# Shaping a minibinder for a Paenibacillus PspA/IM30 protein

The target was a PspA/IM30 family protein from Paenibacillus, possibly a single domain of it. The site was mostly helical, with nonpolar side chains set among many charged and polar ones.

Target sequence: MMMSLLTKVMDVTKSSWNELLDKLDQPEQPGDAIDAELGELEKRMDDLERTTAAMIGTERELQSQLEDVSFLSGELGLRAVQAAEQGRDTVAKQMLEEKQHYDEVIREIRQRYQETRARVQDLVEKLYAMKEQAHELRKRRGPVQQI

The starting binder, 94 residues in four helices: SIKKLLEIFNNPEDLERLIKIAEKRAEFYEERIDKALTNKALSDKEVSKVILETLKEEPIVRRKIRIYRKLIEFKKNGDYTEEEILDLYKEALE

Modelled complex:
Amino acid sequence: MMMSLLTKVMDVTKSSWNELLDKLDQPEQPGDAIDAELGELEKRMDDLERTTAAMIGTERELQSQLEDVSFLSGELGLRAVQAAEQGRDTVAKQMLEEKQHYDEVIREIRQRYQETRARVQDLVEKLYAMKEQAHELRKRRGPVQQI
Amino acid sequence: SIKKLLEIFNNPEDLERLIKIAEKRAEFYEERIDKALTNKALSDKEVSKVILETLKEEPIVRRKIRIYRKLIEFKKNGDYTEEEILDLYKEALE
Repeated sequence: MMMSLLTKVMDVTKSSWNELLDKLDQPEQPGDAIDAELGELEKRMDDLERTTAAMIGTERELQSQLEDVSFLSGELGLRAVQAAEQGRDTVAKQMLEEKQHYDEVIREIRQRYQETRARVQDLVEKLYAMKEQAHELRKRRGPVQQI
Repeated sequence: SIKKLLEIFNNPEDLERLIKIAEKRAEFYEERIDKALTNKALSDKEVSKVILETLKEEPIVRRKIRIYRKLIEFKKNGDYTEEEILDLYKEALE
């Protein structure tokens, strides 16, 4: 399940982020520069999470469109055969022409679906890399202060 | 309305009823096409119009069946969020 896997990755990212905040090493080089870098990284992670969620929504929409148009194309082919069996050659020809049109649409939607899915995977990989980066910065900073 | 949608999801008998209603609608559309193809009083233009109009409606019904079945699968497997359920259900209502 693509959606189930992506949801679990998003949840793990948030949980791992909180866990990394809780796992504190001795401060090695604490300072305003590390805090500023962490703040910038967290801001970019938030933006990336929003982009990823939007693209997951787009992927779902494309999948639904692909399924709907693929069904329609299959039905047009079946009805063309049925029309020919009834001696309605003009109907059969028209059904095949409509099917050809939707087959072109299917190819376009499938390509965009595959591109969107690949971009989601890339964004998820980036989120994991940013999580590791933030973890290393926190190790250098030390314990998280709660005032 | 959101509470009502969640109540339907939490009752699998309601989801099965929705699938049954959609399946009956799909059978109606199939019968309409079959009747048009075999009706010798209809011209080819009239038959083609009936088929194309019917097929435009039928994919919507099939989409509902697919989505409702996916909602049942989500309930069995437990790997979902309420937001995902509501998004899928809203899609099915369109």

All structures and binding outcomes here came from computation, and none was measured. Each design was built on the best so far, called the parent, and compared with it.

## Binder helices 1 and 2

Predicted binding after L37K was sharply reduced. Leu37, in helix 2, had rested against target Gln82 and Ala83, with a backbone hydrogen bond to target Arg88. The lysine variant could not be placed reliably, perhaps because a positive charge suited this snug spot near an arginine poorly.

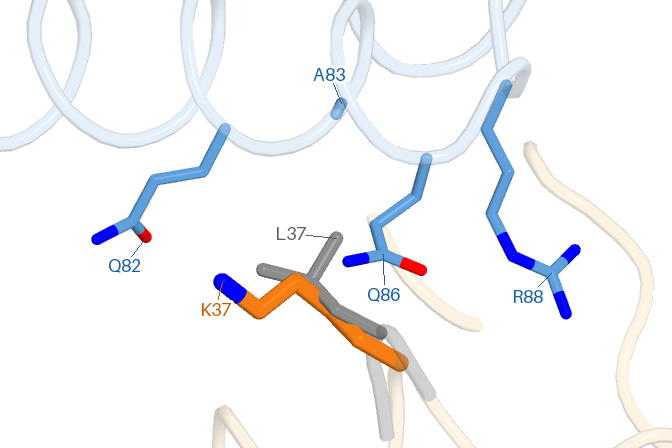
L37K overlaid on the parent's pose near target Gln82, Ala83, Gln86 and Arg88, with the old side chain gray, the new one orange and target residues blue. In every panel, a dashed line is a polar contact in that particular model; the description keeps to bonds found in a majority of the models.

With L5Q, modelled binding went down. Neither side chain at this helix 1 position kept contact with the target, yet binder Val47, Glu58 and Arg66 lost their packing on target Arg88, Phe71 and Glu67, respectively. The leucine may have supported the binder's own fold.

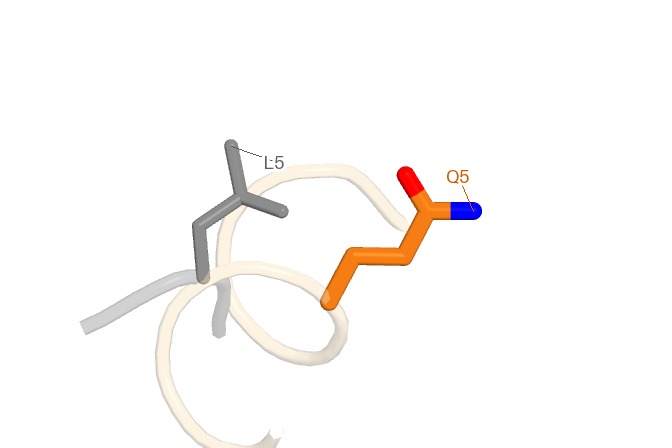
L5Q, with the parent overlaid on the new pose and no target residue close enough to draw.

For I33V, D79G and Y80F together, predicted binding deteriorated. Valine leaned on target Arg79 from helix 2 just as isoleucine had, and binder loop positions 79 and 80 stayed clear of the target. The contacts did not explain the decline.

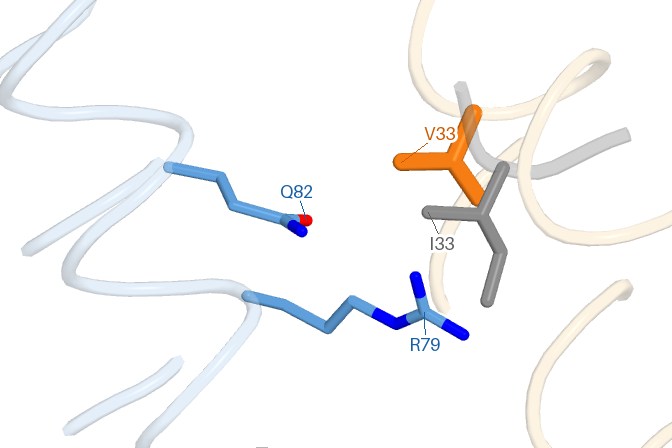
I33V beside target Arg79 and Gln82.

## The nonpolar face of binder helix 3

The T38L, L55N and E91Y variant lost heavily to the parent on predicted affinity, and yielded no dependable complex. Binder Thr38 had grazed target Gln86, Leu55 had nestled against target Leu72, Glu75 and Leu76, and Glu91 had hydrogen-bonded to target Ser64. Putting a polar amide against leucines was a plausible cost, but no replacement was tested separately.

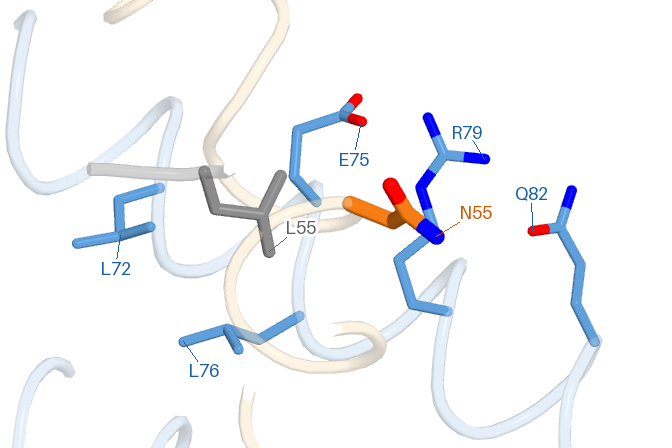
L55N overlaid on the parent's pose near target Leu72, Glu75, Leu76, Arg79 and Gln82.

Between the parent and V47N, the parent was predicted to be the better binder by far. Val47 had packed against target Arg88 and Val91, whereas asparagine only brushed Arg88. Binder Arg66 also lost its packing on target Glu67. This spot apparently needed a nonpolar side chain to cover the valine and the arginine's carbon stem.

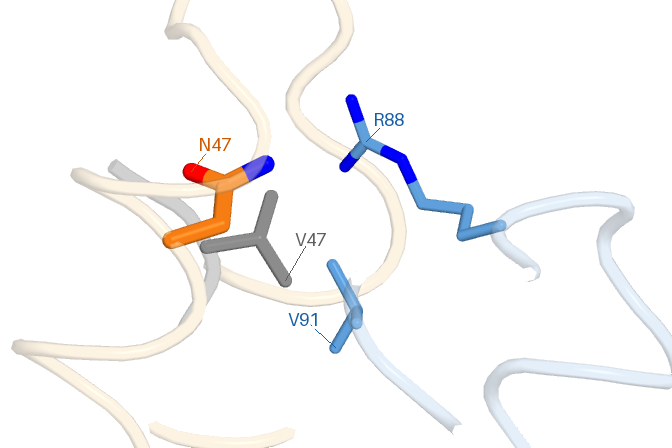
V47N beside target Arg88 and Val91.

## Around the rim of the interface

Predicted binding after N10K improved, and this design became the parent. Position 10, in helix 1, had no lasting target contact before or after, and the salt bridge from binder Asp87 to target Arg60 actually disappeared. Lysine generally favors helices more than asparagine does, which may have helped, but the contacts offered no explanation.

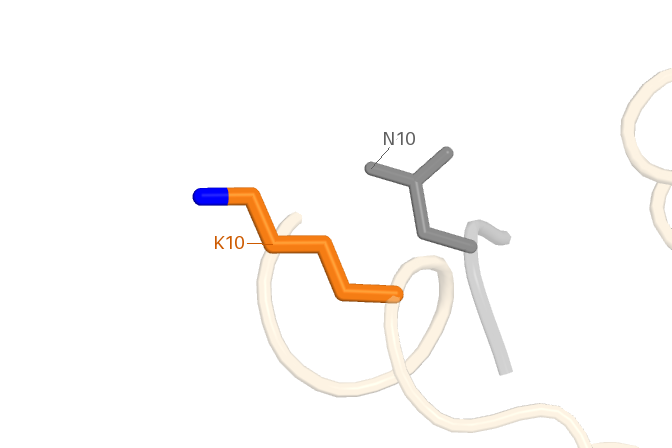
N10K, with no target residue close enough to draw.

With R69E, K75Q and D79G, modelled binding fell. None of these binder positions had engaged the target in the parent. The binder now sat differently, with Glu69 of helix 3 forming a salt bridge to target Arg110, outside the original site. That new ion pair evidently did not make up for the other changes.

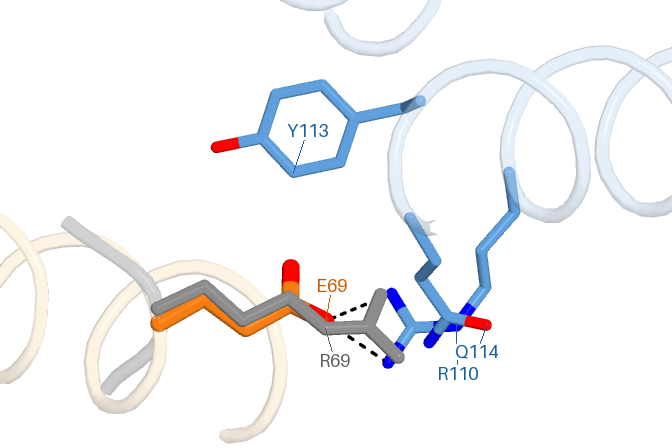
R69E near target Arg110, Tyr113 and Gln114, with the parent overlaid on the new pose.

For I33Y, T38L and R63Y, predicted binding deteriorated badly, and no trustworthy pose emerged. Binder Ile33 had lain on target Arg79, Thr38 had skimmed target Gln86, and Arg63 had paired with target Asp68. Crowding by larger side chains or loss of the salt bridge could each have contributed.

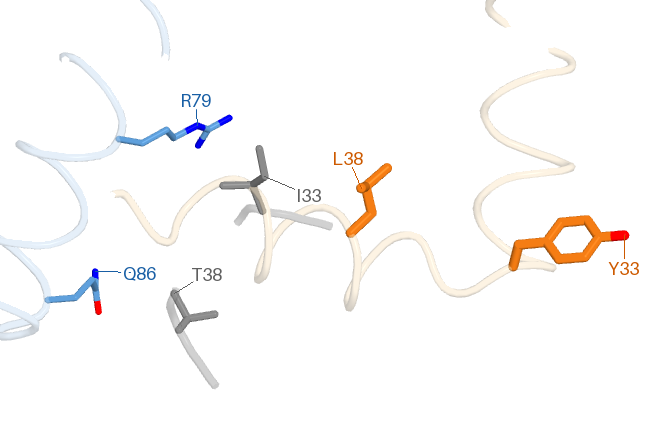
I33Y and T38L overlaid on the parent's pose near target Arg79 and Gln86.

The K75Q variant lost by a wide margin on predicted affinity. Binder Lys75, late in helix 3, had made no steady contact with the target, yet replacing it left the binder without a reliable placement. The contacts could not account for this, though a role in the binder's fold or charge balance was possible.

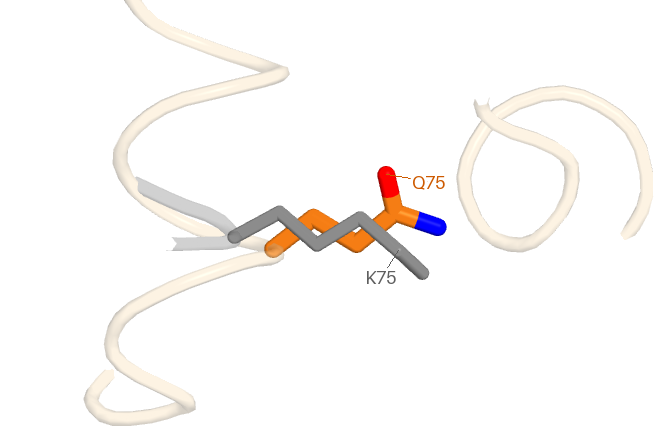
K75Q overlaid on the parent's pose, with no target residue close enough to draw.

## Facing target Glu75 to Arg88

Of the parent and the L37I, P59A and D79G variant, the better predicted binder was the variant, and all three replacements were carried forward. In this parent, Leu37 had packed on target Ala83. Isoleucine met target Gln82 and Gln86 instead and kept the backbone hydrogen bond to Arg88. Nearby, binder Asp34 gained a hydrogen bond to target Gln82, and binder Thr38 settled against target Gln86.

Ala59 retained proline's contacts with target Phe71 and Leu72, while binder position 79 remained away from the target. A closer fit along helix 2 or the removal of proline from helix 3 might have helped, but the credit could not be divided.

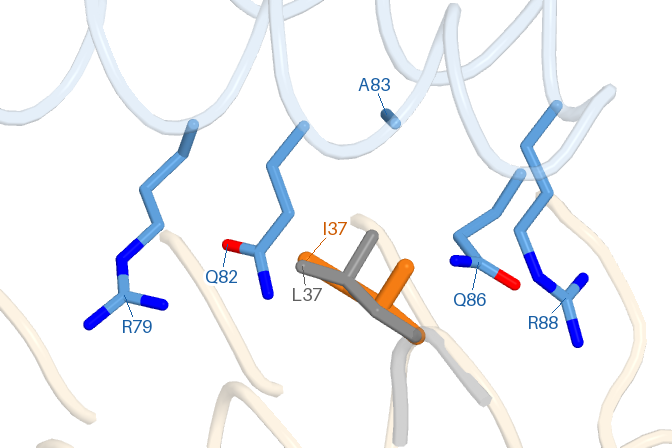
L37I among target Arg79, Gln82, Ala83, Gln86 and Arg88.

Predicted binding after I33V, K56P and E84Q was reduced. The binder shifted, so that position 33 left target Arg79 for Leu96. Pro56 packed on target Val81, where lysine had grazed Leu72 and Tyr102, and Gln84 lacked glutamate's faint contact with target Arg60. Proline, which has no backbone NH to donate, may have distorted helix 3.

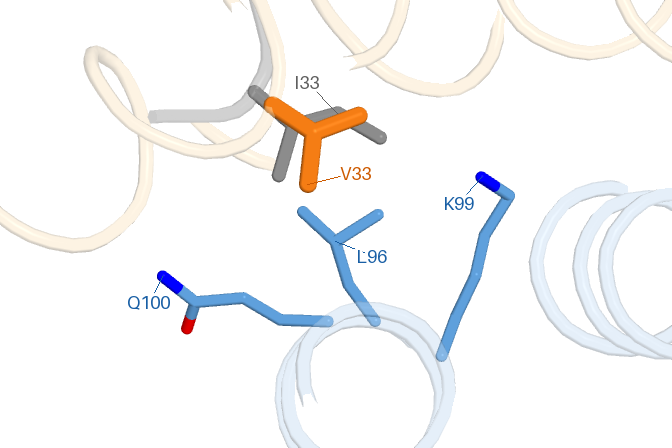
I33V near target Leu96, Lys99 and Gln100, with the parent overlaid on the new pose.

With E30Q, modelled binding stayed about level, so the parent was kept. Glu30, in helix 2, had sat near the like charge of target Glu75, and glutamine hydrogen-bonded to both Glu75 and Arg79 of the target. However, binder Glu91 now approached target Glu61, a repulsion that may have offset the local benefit.

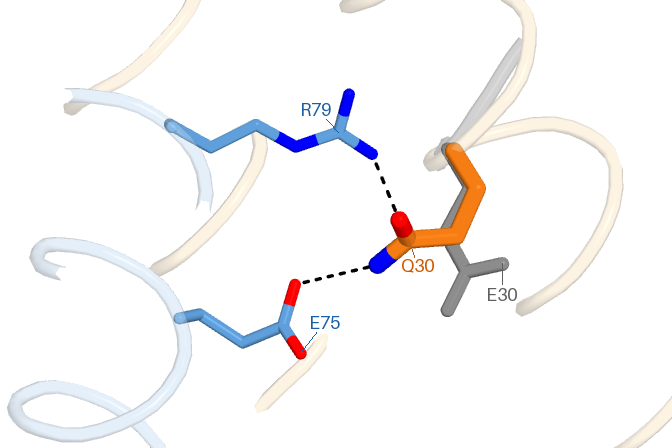
E30Q beside target Glu75 and Arg79.

For I8Y, E30Q and K70L, predicted binding deteriorated steeply, with no convincing complex. Binder Glu30 had faced target Glu75, while Ile8 in helix 1 and Lys70 in helix 3 had no regular target partners. Since E30Q alone was tolerated, suspicion fell on the other replacements or on the combination.

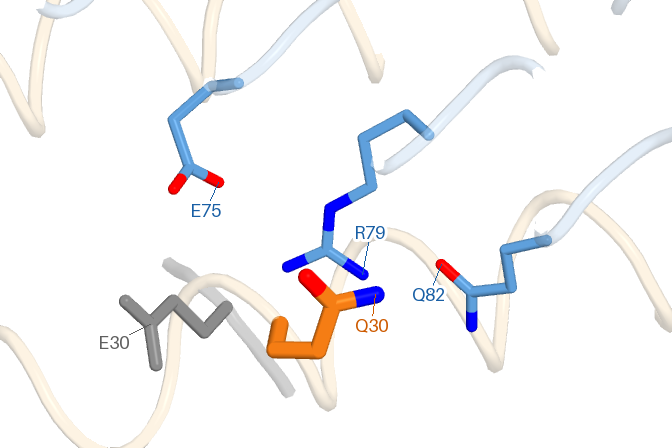
E30Q overlaid on the parent's pose near target Glu75, Arg79 and Gln82.

## Along binder helices 3 and 2

The L55D, E58M and R62T variant lost to the parent on predicted affinity. Leu55 had packed on target Glu75 and Leu76. Aspartate gave up Leu76 and formed a salt bridge with target Arg79, but also brought its charge close to Glu75. Binder Asp34 lost its own bonds to target Arg79 and Gln82.

Met58 and Thr62 still touched target Phe71, and methionine removed Glu58's repulsion with target Glu75. The result was consistent with a nonpolar preference at binder position 55, without isolating it.

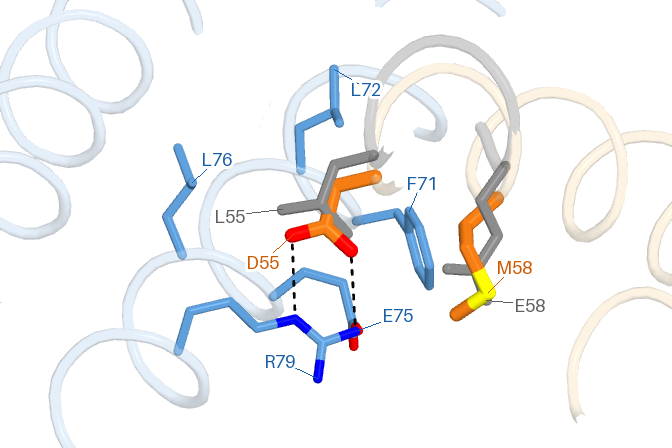
L55D and E58M among target Phe71, Leu72, Glu75, Leu76 and Arg79.

Between the parent and the I33V, K35E and T38E variant, neither was clearly the better predicted binder, and the parent stayed. Val33 kept the contact with target Arg79, and binder position 35 remained out of contact. Glu38 only skimmed target Gln86, where threonine had packed, and binder Ile51 slipped off target Arg79. These contacts seemed dispensable in this combination.

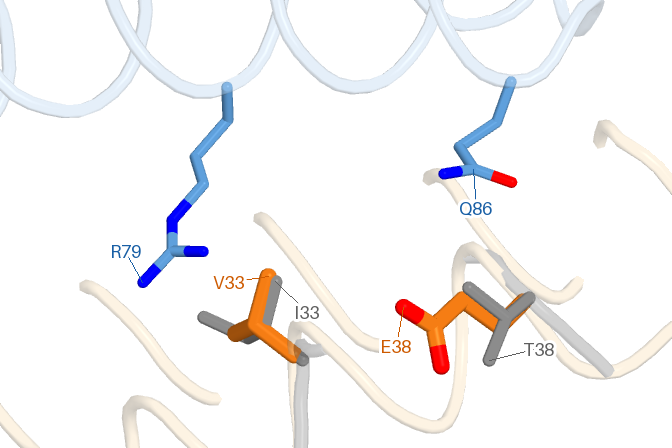
I33V and T38E beside target Arg79 and Gln86.

Predicted binding after K70Y was greatly reduced. Neither lysine nor tyrosine at this helix 3 position held a target contact, but the binder adopted a different pose. Any effect was probably indirect, and the contacts did not reveal it.

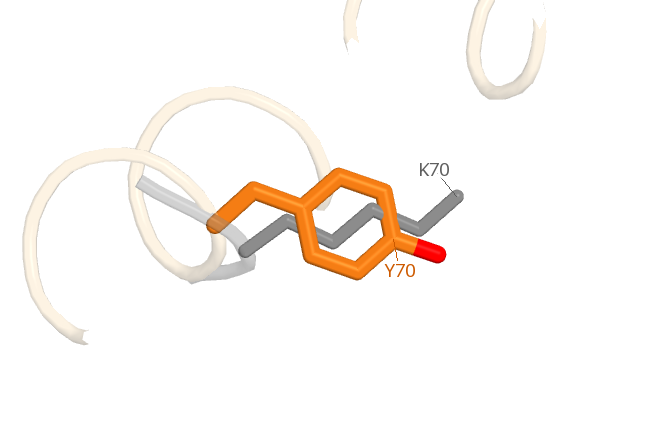
K70Y, with the parent overlaid on the new pose and no target residue close enough to draw.

With I33V alone, modelled binding hardly moved, and the parent was retained. Both branched side chains packed on target Arg79, so isoleucine's extra carbon appeared unnecessary. The earlier losses involving I33V therefore probably arose from the accompanying replacements or their combination with it.

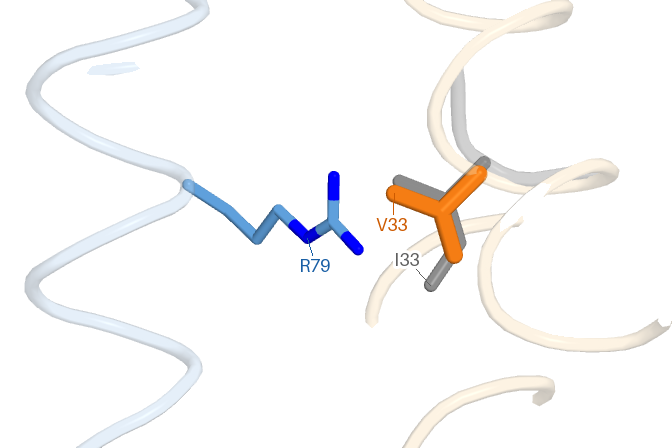
I33V beside target Arg79.

## What this target wants from a binder

The best design carried N10K, L37I, P59A and D79G. It was predicted to bind far better than the starting binder, with a confidently modelled interface.

Final sequence: SIKKLLEIFKNPEDLERLIKIAEKRAEFYEERIDKAITNKALSDKEVSKVILETLKEEAIVRRKIRIYRKLIEFKKNGGYTEEEILDLYKEALE

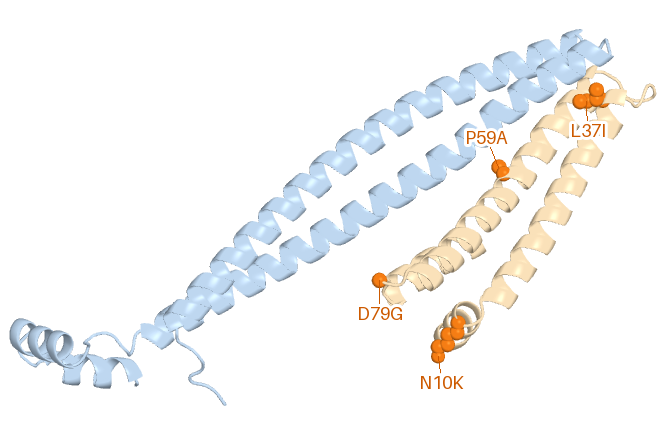
The final complex, with the target pale blue, the binder pale orange and side chains that differ from the start as orange spheres.

The predictions favored a nonpolar stripe on binder helix 3. Val47 lay on target Arg88 and Val91, Ile51 and Leu52 on target Met95, Leu55 on target Leu76, and Ala59 on target Phe71 and Leu72. On helix 2, they favored aliphatic side chains, with isoleucine or valine at 33 against target Arg79 and isoleucine at 37 against target Gln82 and Gln86.

Complementary charges framed that stripe in the model, although none was tested alone. Binder Asp34 paired with target Arg79, Asp44 with target Arg88, and Arg63 and Arg66 with the target's acidic Glu67 and Asp68 patch. Target Arg88 also made backbone hydrogen bonds with binder Ile37, Asn39 and Leu42.

The predictions argued against lysine at binder position 37, asparagine at 47 and, less directly, polar residues at 55 or proline at 56. They also favored Leu5, Lys10, Lys70 and Lys75 in the binder, so a position without target contacts was not necessarily free to change.